Q: The target is Resolvase, from Bacillota, with this sequence: MTTEELYELQEDGNLGYACVYKKGDNGIHTDYMFPMTAENIANFIGKNAYTADKIIMTDMCDRLICESIYGGFIMTCPNQKLCRDIIPHLAPIQQGEKEPKDFPVATREEMEALWHSEEEAVMQAEFRML
The starting binder is a nanobody, numbered sequentially along the chain: EVKLVESGGGLVQPGGSLRLSCAASGSIRRFKIIGWYRQTPGKQRDLVADIFRAGYTVYGDSVKGRFTISRDNTKNTVYLQMNSLKPEDTAVYYCYGHLMFQDNYWGQGTQVTVSS

This is the structural model for those sequences.
Amino acid sequence: MTTEELYELQEDGNLGYACVYKKGDNGIHTDYMFPMTAENIANFIGKNAYTADKIIMTDMCDRLICESIYGGFIMTCPNQKLCRDIIPHLAPIQQGEKEPKDFPVATREEMEALWHSEEEAVMQAEFRML
Amino acid sequence: EVKLVESGGGLVQPGGSLRLSCAASGSIRRFKIIGWYRQTPGKQRDLVADIFRAGYTVYGDSVKGRFTISRDNTKNTVYLQMNSLKPEDTAVYYCYGHLMFQDNYWGQGTQVTVSS
């Protein structure tokens, strides 16, 4: 994706980060960036359910969207509407009725292009209150 | 370019307290995550505590309820308050900064020893 394409997604789908905590990572976390829709959140949790100890999902200003743990269980999701919207997508995956769907995530280059200014990220997140 | 410097380690009796500090040479708000890992000889580094830029915290299971991470952006410093220390908390404690993706920065470490 180009920087302009990422900017357009941010306006339409509220871009965010998923930070994956794995046992044995020796302090190296892996970030993924994608639009934080209920469907994307559910599929990401489902794909990583048994390889991640914890997944912390945030907006572009690192405010919490969702925390999940091993097995794909949501532990914290402050936005109640979003939490309710995630469940119909996540529950069938947890029950083994549906495979997690693939969806686009930002490349490292795309993430770096958006992470070019601390001020820009902070200003944008301040306009997008939870 | 970014430098993380720990301080506050030392020897303490079981049940005691210590406060670690991590000073950054640049703005700590640039880090998506800043926090603490610890390592004992012959083992991998374990998560102690992370604080996200907007304030969300993550703790390792063995320290939850006993340790508290906090941040002072005006001093470019992150703190780890360590209460009810146990011999099992003996380790080298590293300040850790995560910018994004896999871009990680480490301090030099500070020794904490909990012993009678």
Every structure and every binding effect discussed here is computed, not measured in a laboratory. The first variant carries F52E and Y56R, both in CDR2. In the baseline, F52 lies against the target's Y21, I56 and T58, while Y56 rests on the target's I56 and L64 and hydrogen-bonds to its E67. Could these substitutions cost the binder some of its grip?

A: Yes, the grip is predicted to loosen, and by a large margin. The model gives no reliable placement for E52 or R56, so no new contacts can be read. A likely factor is that glutamate puts a charge where an aromatic ring met a largely nonpolar patch, but the two substitutions can't be separated. The baseline stays as it was.

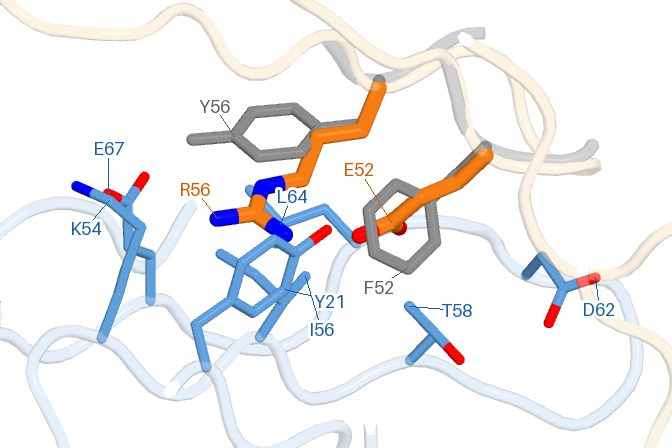
F52E and Y56R, laid onto the earlier design's pose, with the old side chains in gray, the new ones in orange and target residues, including Y21, I56, L64 and E67, in blue. In every panel, a dashed line is a polar contact in that particular model; some don't hold up in repeat predictions, and the text doesn't count them.

Q: The next variant has Y56R and D103F. Y56 has the contacts just described. D103, in CDR3, forms a salt bridge with the target's R108, though it also sits near the target's acidic E112. Can I order this one without worrying about losing binding?

A: No, binding likely drops, again by a large margin in the predictions. Neither new side chain is placed reliably. Phenylalanine has no charge with which to keep the salt bridge to R108, which may contribute, but the share owed to each substitution is unknown. The baseline is unchanged.

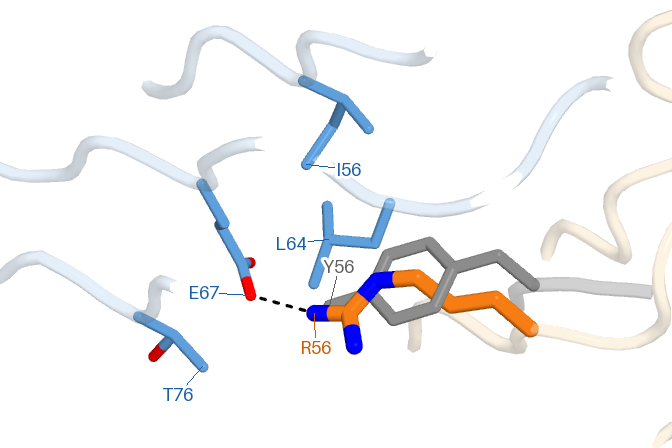
Y56R, with the target's I56, L64, E67 and T76.

Q: Now V58L in CDR2 with N104Y in CDR3. V58 rests on the target's K54 and I56, and N104 makes only slight contact with its G27, I28 and H29. Predict the consequence for target engagement.

A: Probably much weaker engagement. The modelled pose is too uncertain to show what L58 or Y104 would touch. Valine to leucine is a mild change between nonpolar side chains, so the size of the predicted loss isn't explained by the contacts. Tyrosine at 104 is a much bulkier change, but nothing here isolates it. The baseline stands.

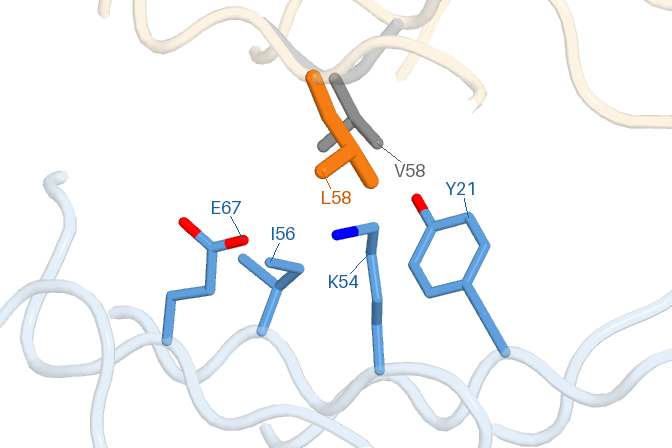
V58L, with the target's Y21, K54, I56 and E67.

Q: What about R29Q in CDR1 and Y96Q in CDR3? R29 has no steady contact with the target, and Y96 lies against the target's H29. Could the pair cost the binder some grip?

A: Yes, the grip is predicted to loosen, plainly rather than drastically. Q29 still has no steady contact, and Q96 only brushes the target's I28. Elsewhere, binder residue Y37 loses its hydrogen bond to H29 and K32 loses its contact with D31, while F52 gains C19 and M100 gains Y17. The loss of the aromatic ring at 96 is a plausible reason. The baseline remains in place.

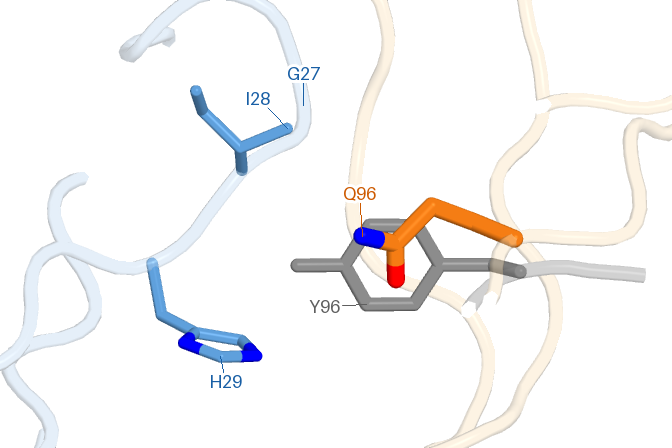
Y96Q, with the target's G27, I28 and H29.

Q: Next come F101L and Q102T, neighbors in CDR3. F101 hydrogen-bonds through its backbone to the target's D31 and lies against R108 and M111. Q102 hydrogen-bonds to the target's T30. Can I order this variant without worrying about losing binding?

A: Yes, binding should hold steady, according to the predictions. L101 keeps a backbone hydrogen bond to D31 and still covers R108 and M111, while T102 has no steady contact. The binder's R30 gains a salt bridge with the target's E119, but D103 loses its own with R108. Leucine is also nonpolar, which may be why the contacts at 101 largely survive. With no predicted gain, the baseline isn't replaced.

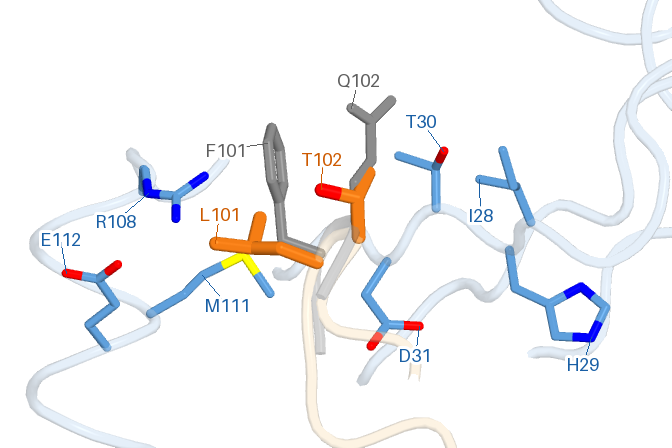
F101L and Q102T, with target residues including T30, D31, R108 and M111.

Q: Consider K32E in CDR1 with Y96L in CDR3. K32 touches the target's Y17, D31 and W115, hydrogen-bonds to T58 and forms a salt bridge with D62. Y96 rests on H29. What is the likely consequence for engagement?

A: Probably far weaker engagement. Neither new residue has a trustworthy modelled position. Glutamate reverses the charge beside the target's acidic D31 and D62, so repulsion probably replaces attraction there. Y96L may also contribute, since leucine removes the ring. The baseline is kept.

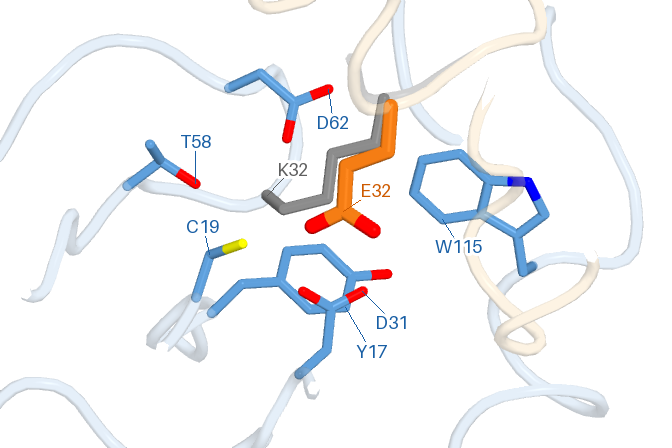
K32E, laid onto the earlier design's pose, with target residues including Y17, D31, T58, D62 and W115.

Q: Now Y56F in CDR2 and M100Y in CDR3. Y56 lies against the target's I56 and L64 and hydrogen-bonds to E67; M100 covers M111, E112 and W115. Could this pair cost the binder some of its grip?

A: Yes, the modelled grip loosens greatly. F56 still covers I56 and L64 but, without a hydroxyl, loses the hydrogen bond to E67. Y100 contacts Y17 and W115 and hydrogen-bonds to D62, giving up M111 and E112. Nearby, H98 loses its contact with D31, and Q102 its hydrogen bond to T30. The missing bond at E67 may matter, though M100Y changed at the same time. The baseline holds.

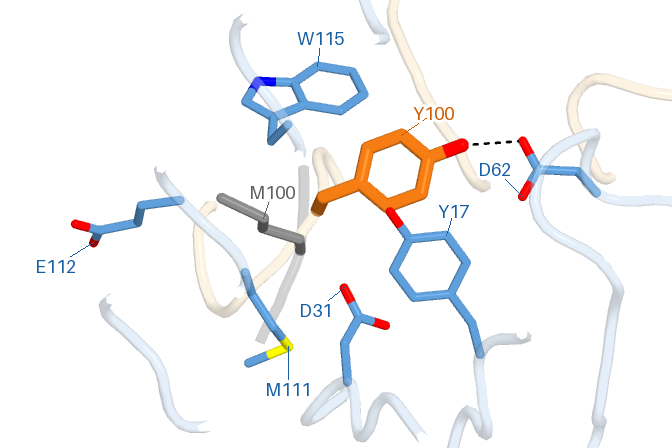
M100Y, with target residues including Y17, D62, M111, E112 and W115.

Q: The next variant combines A54G in CDR2 with F101P in CDR3. A54 touches the target's D62 and R63. F101 has its backbone hydrogen bonding to D31 and its contacts with R108 and M111. Can I order it without worrying about losing binding?

A: Yes, binding should improve, the predictions say. G54 forms a backbone-to-backbone hydrogen bond with D62. P101 gives up the bonding to D31 but covers R108, M111 and E112. Elsewhere, R30 gains a salt bridge with E119, F52 reaches C19 and M100 reaches Y17. Proline is still nonpolar, which may help it keep the contact with M111, but the gain belongs to the pair. This variant becomes the new baseline, carrying G54 and P101.

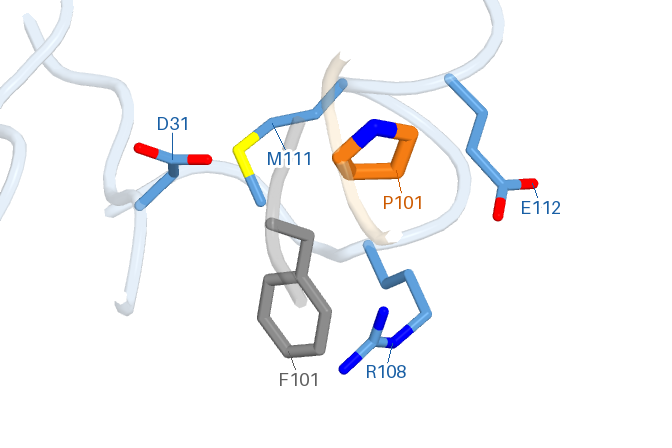
F101P, with the target's D31, R108, M111 and E112.

Q: On that baseline, take F52G in CDR2 and L99E in CDR3. F52 now lies against the target's C19, Y21, I56 and T58, while L99 makes only slight contact with W115. Predict the consequence for engagement.

A: Probably far weaker engagement. Neither G52 nor E99 has a steady contact. The binder's Y59 gains a backbone hydrogen bond to K54, but K32 loses its bond to T58 and D50 its bond to H29. Glycine has no side chain to fill the space the ring occupied, a likely part of the loss. L99E may add to it. The baseline is unchanged.

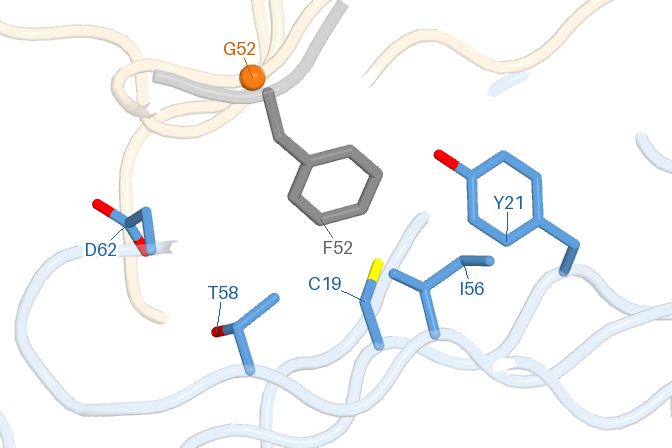
F52G, with the target's C19, Y21, I56, T58 and D62.

Q: Now K32R in CDR1 with G54N in CDR2. K32 touches the target's Y17 and W115, hydrogen-bonds to T58 and pairs with D62. G54 holds its backbone-to-backbone bond with D62. Could these substitutions cost the binder grip?

A: Yes, a plain loosening is predicted. R32 forms salt bridges with both D31 and D62 and still touches Y17, but loses W115 and T58. N54 hydrogen-bonds through its side chain to the backbone of D62. The whole pose shifts, and Y37 and D50 both lose hydrogen bonds to H29. Positive charge survives at 32, so charge alone doesn't explain the result. The baseline stays.

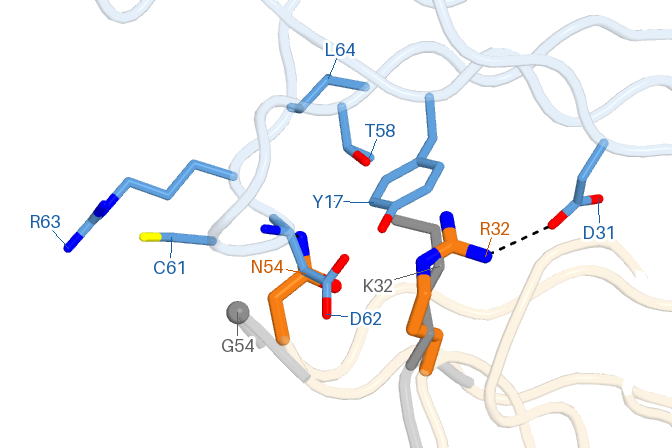
K32R and G54N, with target residues including Y17, D31, T58 and D62.

Q: D50E and G54T are both in CDR2. D50 hydrogen-bonds to the target's Y21 and H29, and G54 to the backbone of D62 through its own backbone. Can I order this variant without worrying about losing binding?

A: No, binding likely drops, with a large predicted loss. Yet E50 keeps both hydrogen bonds and adds contact with Y21, and T54 bonds through its side chain to the backbone of D62 while touching D62 and R63. F52 does lose C19, and R53 loses some contact with D62. These changes seem too small to explain so large a drop. The baseline carries on.

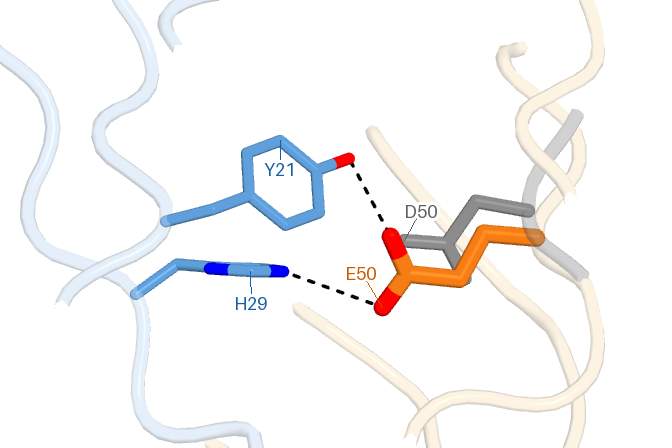
D50E, with the target's Y21 and H29.

Q: Next, F52L in CDR2 with Y96F in CDR3. F52 lies against the target's C19, Y21, I56 and T58. Y96 touches G27 and H29 and hydrogen-bonds through its side chain to the backbone of G27. What is the likely consequence for engagement?

A: Probably weaker engagement, by a plain margin. L52 only grazes Y21, I56 and T58. F96 still covers G27 and H29 but has lost the hydrogen bond, as expected without a hydroxyl. D50 also loses its bond to H29. Leucine is nonpolar but lacks the flat ring, a plausible reason for the thinner contact at 52. The baseline is retained.

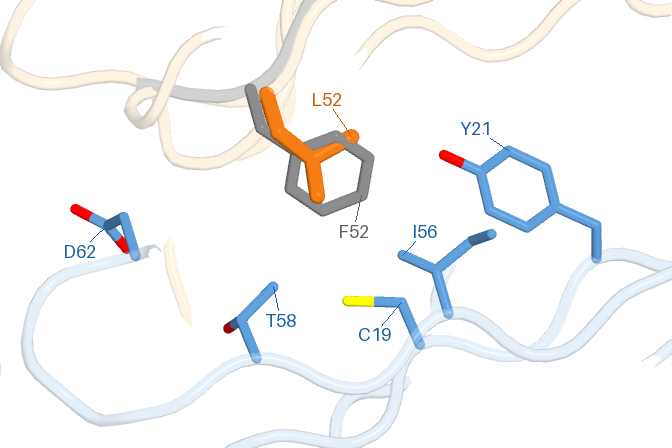
F52L, with the target's C19, Y21, I56, T58 and D62.

Q: Now M100R and Q102G, both in CDR3. M100 rests on the target's Y17, D31, M111 and W115, and Q102 only grazes R108. Could this pair cost the binder some of its grip?

A: No, the grip is predicted to tighten. R100 keeps only W115 as a steady contact, and G102 still grazes R108. The pose shifts: R45 and L47 gain backbone-to-backbone hydrogen bonds with the target's G27 and D25, while Y37 and D50 lose theirs to H29. Arginine's positive charge may suit this acidic stretch of the target, although no salt bridge is modelled. The pair shares the credit, and this variant becomes the new baseline, with R100 and G102 added to G54 and P101.

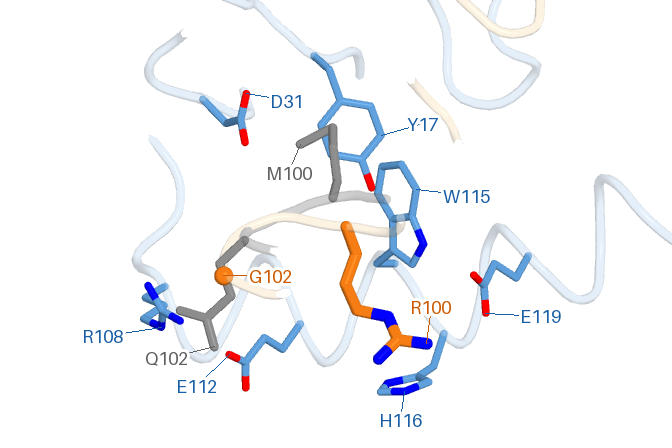
M100R and Q102G, with target residues including Y17, D31, E112, W115 and E119.

Q: On the updated baseline, K32R in CDR1 is joined by N104D in CDR3. K32 touches the target's Y17 and W115, hydrogen-bonds to T58 and pairs with D62; N104 only brushes I28. Can I order this without worrying about losing binding?

A: No, binding likely drops, plainly but not drastically. R32 pairs with both D31 and D62, yet loses W115 and T58. D104 has no steady contact. L47 loses its backbone bond and its contact with the target's D25, and D61 loses a backbone bond to D25. An added negative charge facing an acidic target may be unhelpful, but K32R could also contribute. The baseline stays put.

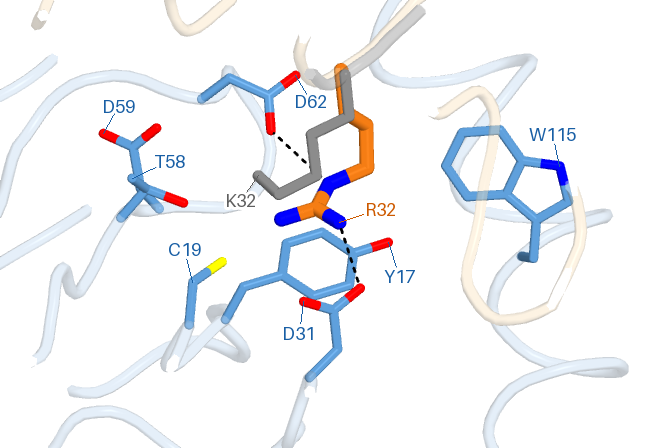
K32R, with target residues including Y17, D31, T58, D62 and W115.

Q: Here K32R is paired with V58L in CDR2 instead. K32 has the same contacts as before, and V58 lies against the target's Y21, K54 and I56. Predict the consequence for engagement.

A: Probably no change in engagement. R32 again pairs with D31 and D62 and loses W115 and T58, while L58 keeps all three of valine's contacts. L47 again loses its contacts with D25, but Y37 gains a hydrogen bond to the backbone of G27. Both substitutions preserve the basic character of the side chain, positive at 32 and nonpolar at 58, which may be why little changes. The baseline is not replaced.

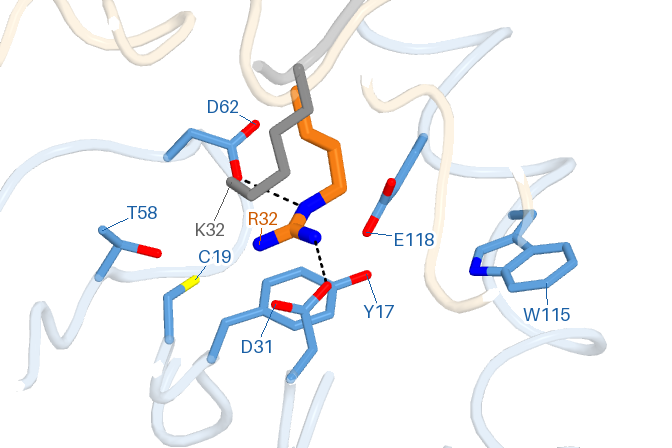
K32R, with target residues including Y17, D31, T58, D62 and W115.

Q: Then F52L in CDR2 with L99A in CDR3. F52 rests on the target's C19, I56 and T58, and L99 grazes W115. Could this variant cost the binder some grip?

A: Yes, the grip is predicted to loosen by a large margin. The model can't place L52 or A99 with confidence, so there are no new contacts to compare. Losing the aromatic ring at 52 is a reasonable suspect, with the smaller side chain at 99 a possible contributor. The baseline remains.

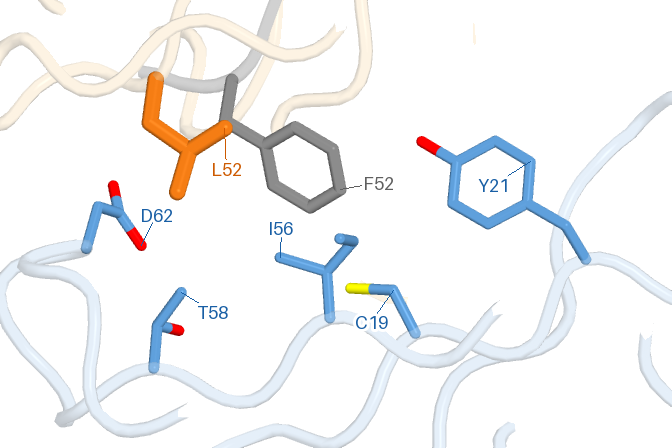
F52L, with the target's C19, Y21, I56, T58 and D62.

Q: Which design is the overall best, then?

A: It is the baseline set by M100R and Q102G, which also carries A54G and F101P. It is predicted to bind far better than the starting design, and its sequence is: EVKLVESGGGLVQPGGSLRLSCAASGSIRRFKIIGWYRQTPGKQRDLVADIFRGGYTVYGDSVKGRFTISRDNTKNTVYLQMNSLKPEDTAVYYCYGHLRPGDNYWGQGTQVTVSS

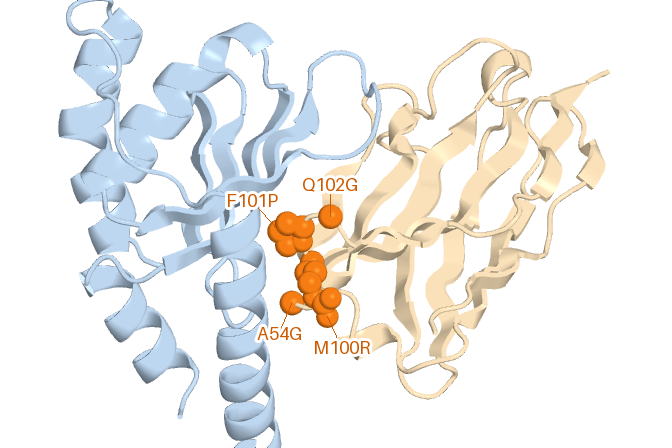
The whole final complex, with the target in pale blue, the binder in pale orange and the side chains that differ from the start as orange spheres.

Q: What does this target want from a binder?

A: The predictions favor an aromatic ring at 52, against the target's C19, I56 and T58: glutamate, glycine and leucine there all came in losing variants, though never alone. They favor tyrosine at 56, which combines nonpolar contact with a hydrogen bond to E67, and tyrosine at 96, beside I28 and H29. Every replacement tried at those two positions also came in a losing pair.

Position 32 calls for positive charge near D31 and D62. Lysine is the safer choice, since arginine held steady in one pair and lost in two, while glutamate came with a large loss. Position 58 wants a modest nonpolar side chain; leucine held steady in one pair, despite a large loss beside N104Y. Keeping D50 and G54 is sensible, because the variants that changed them from the improved baseline lost, though the contacts explain little of that.

In CDR3, P101 with G54, and R100 with G102, came with predicted gains that can't be divided within each pair. The main things to avoid are negative charge at 32 or 52, and giving up the rings at 52 and 96 or the hydroxyl at 56.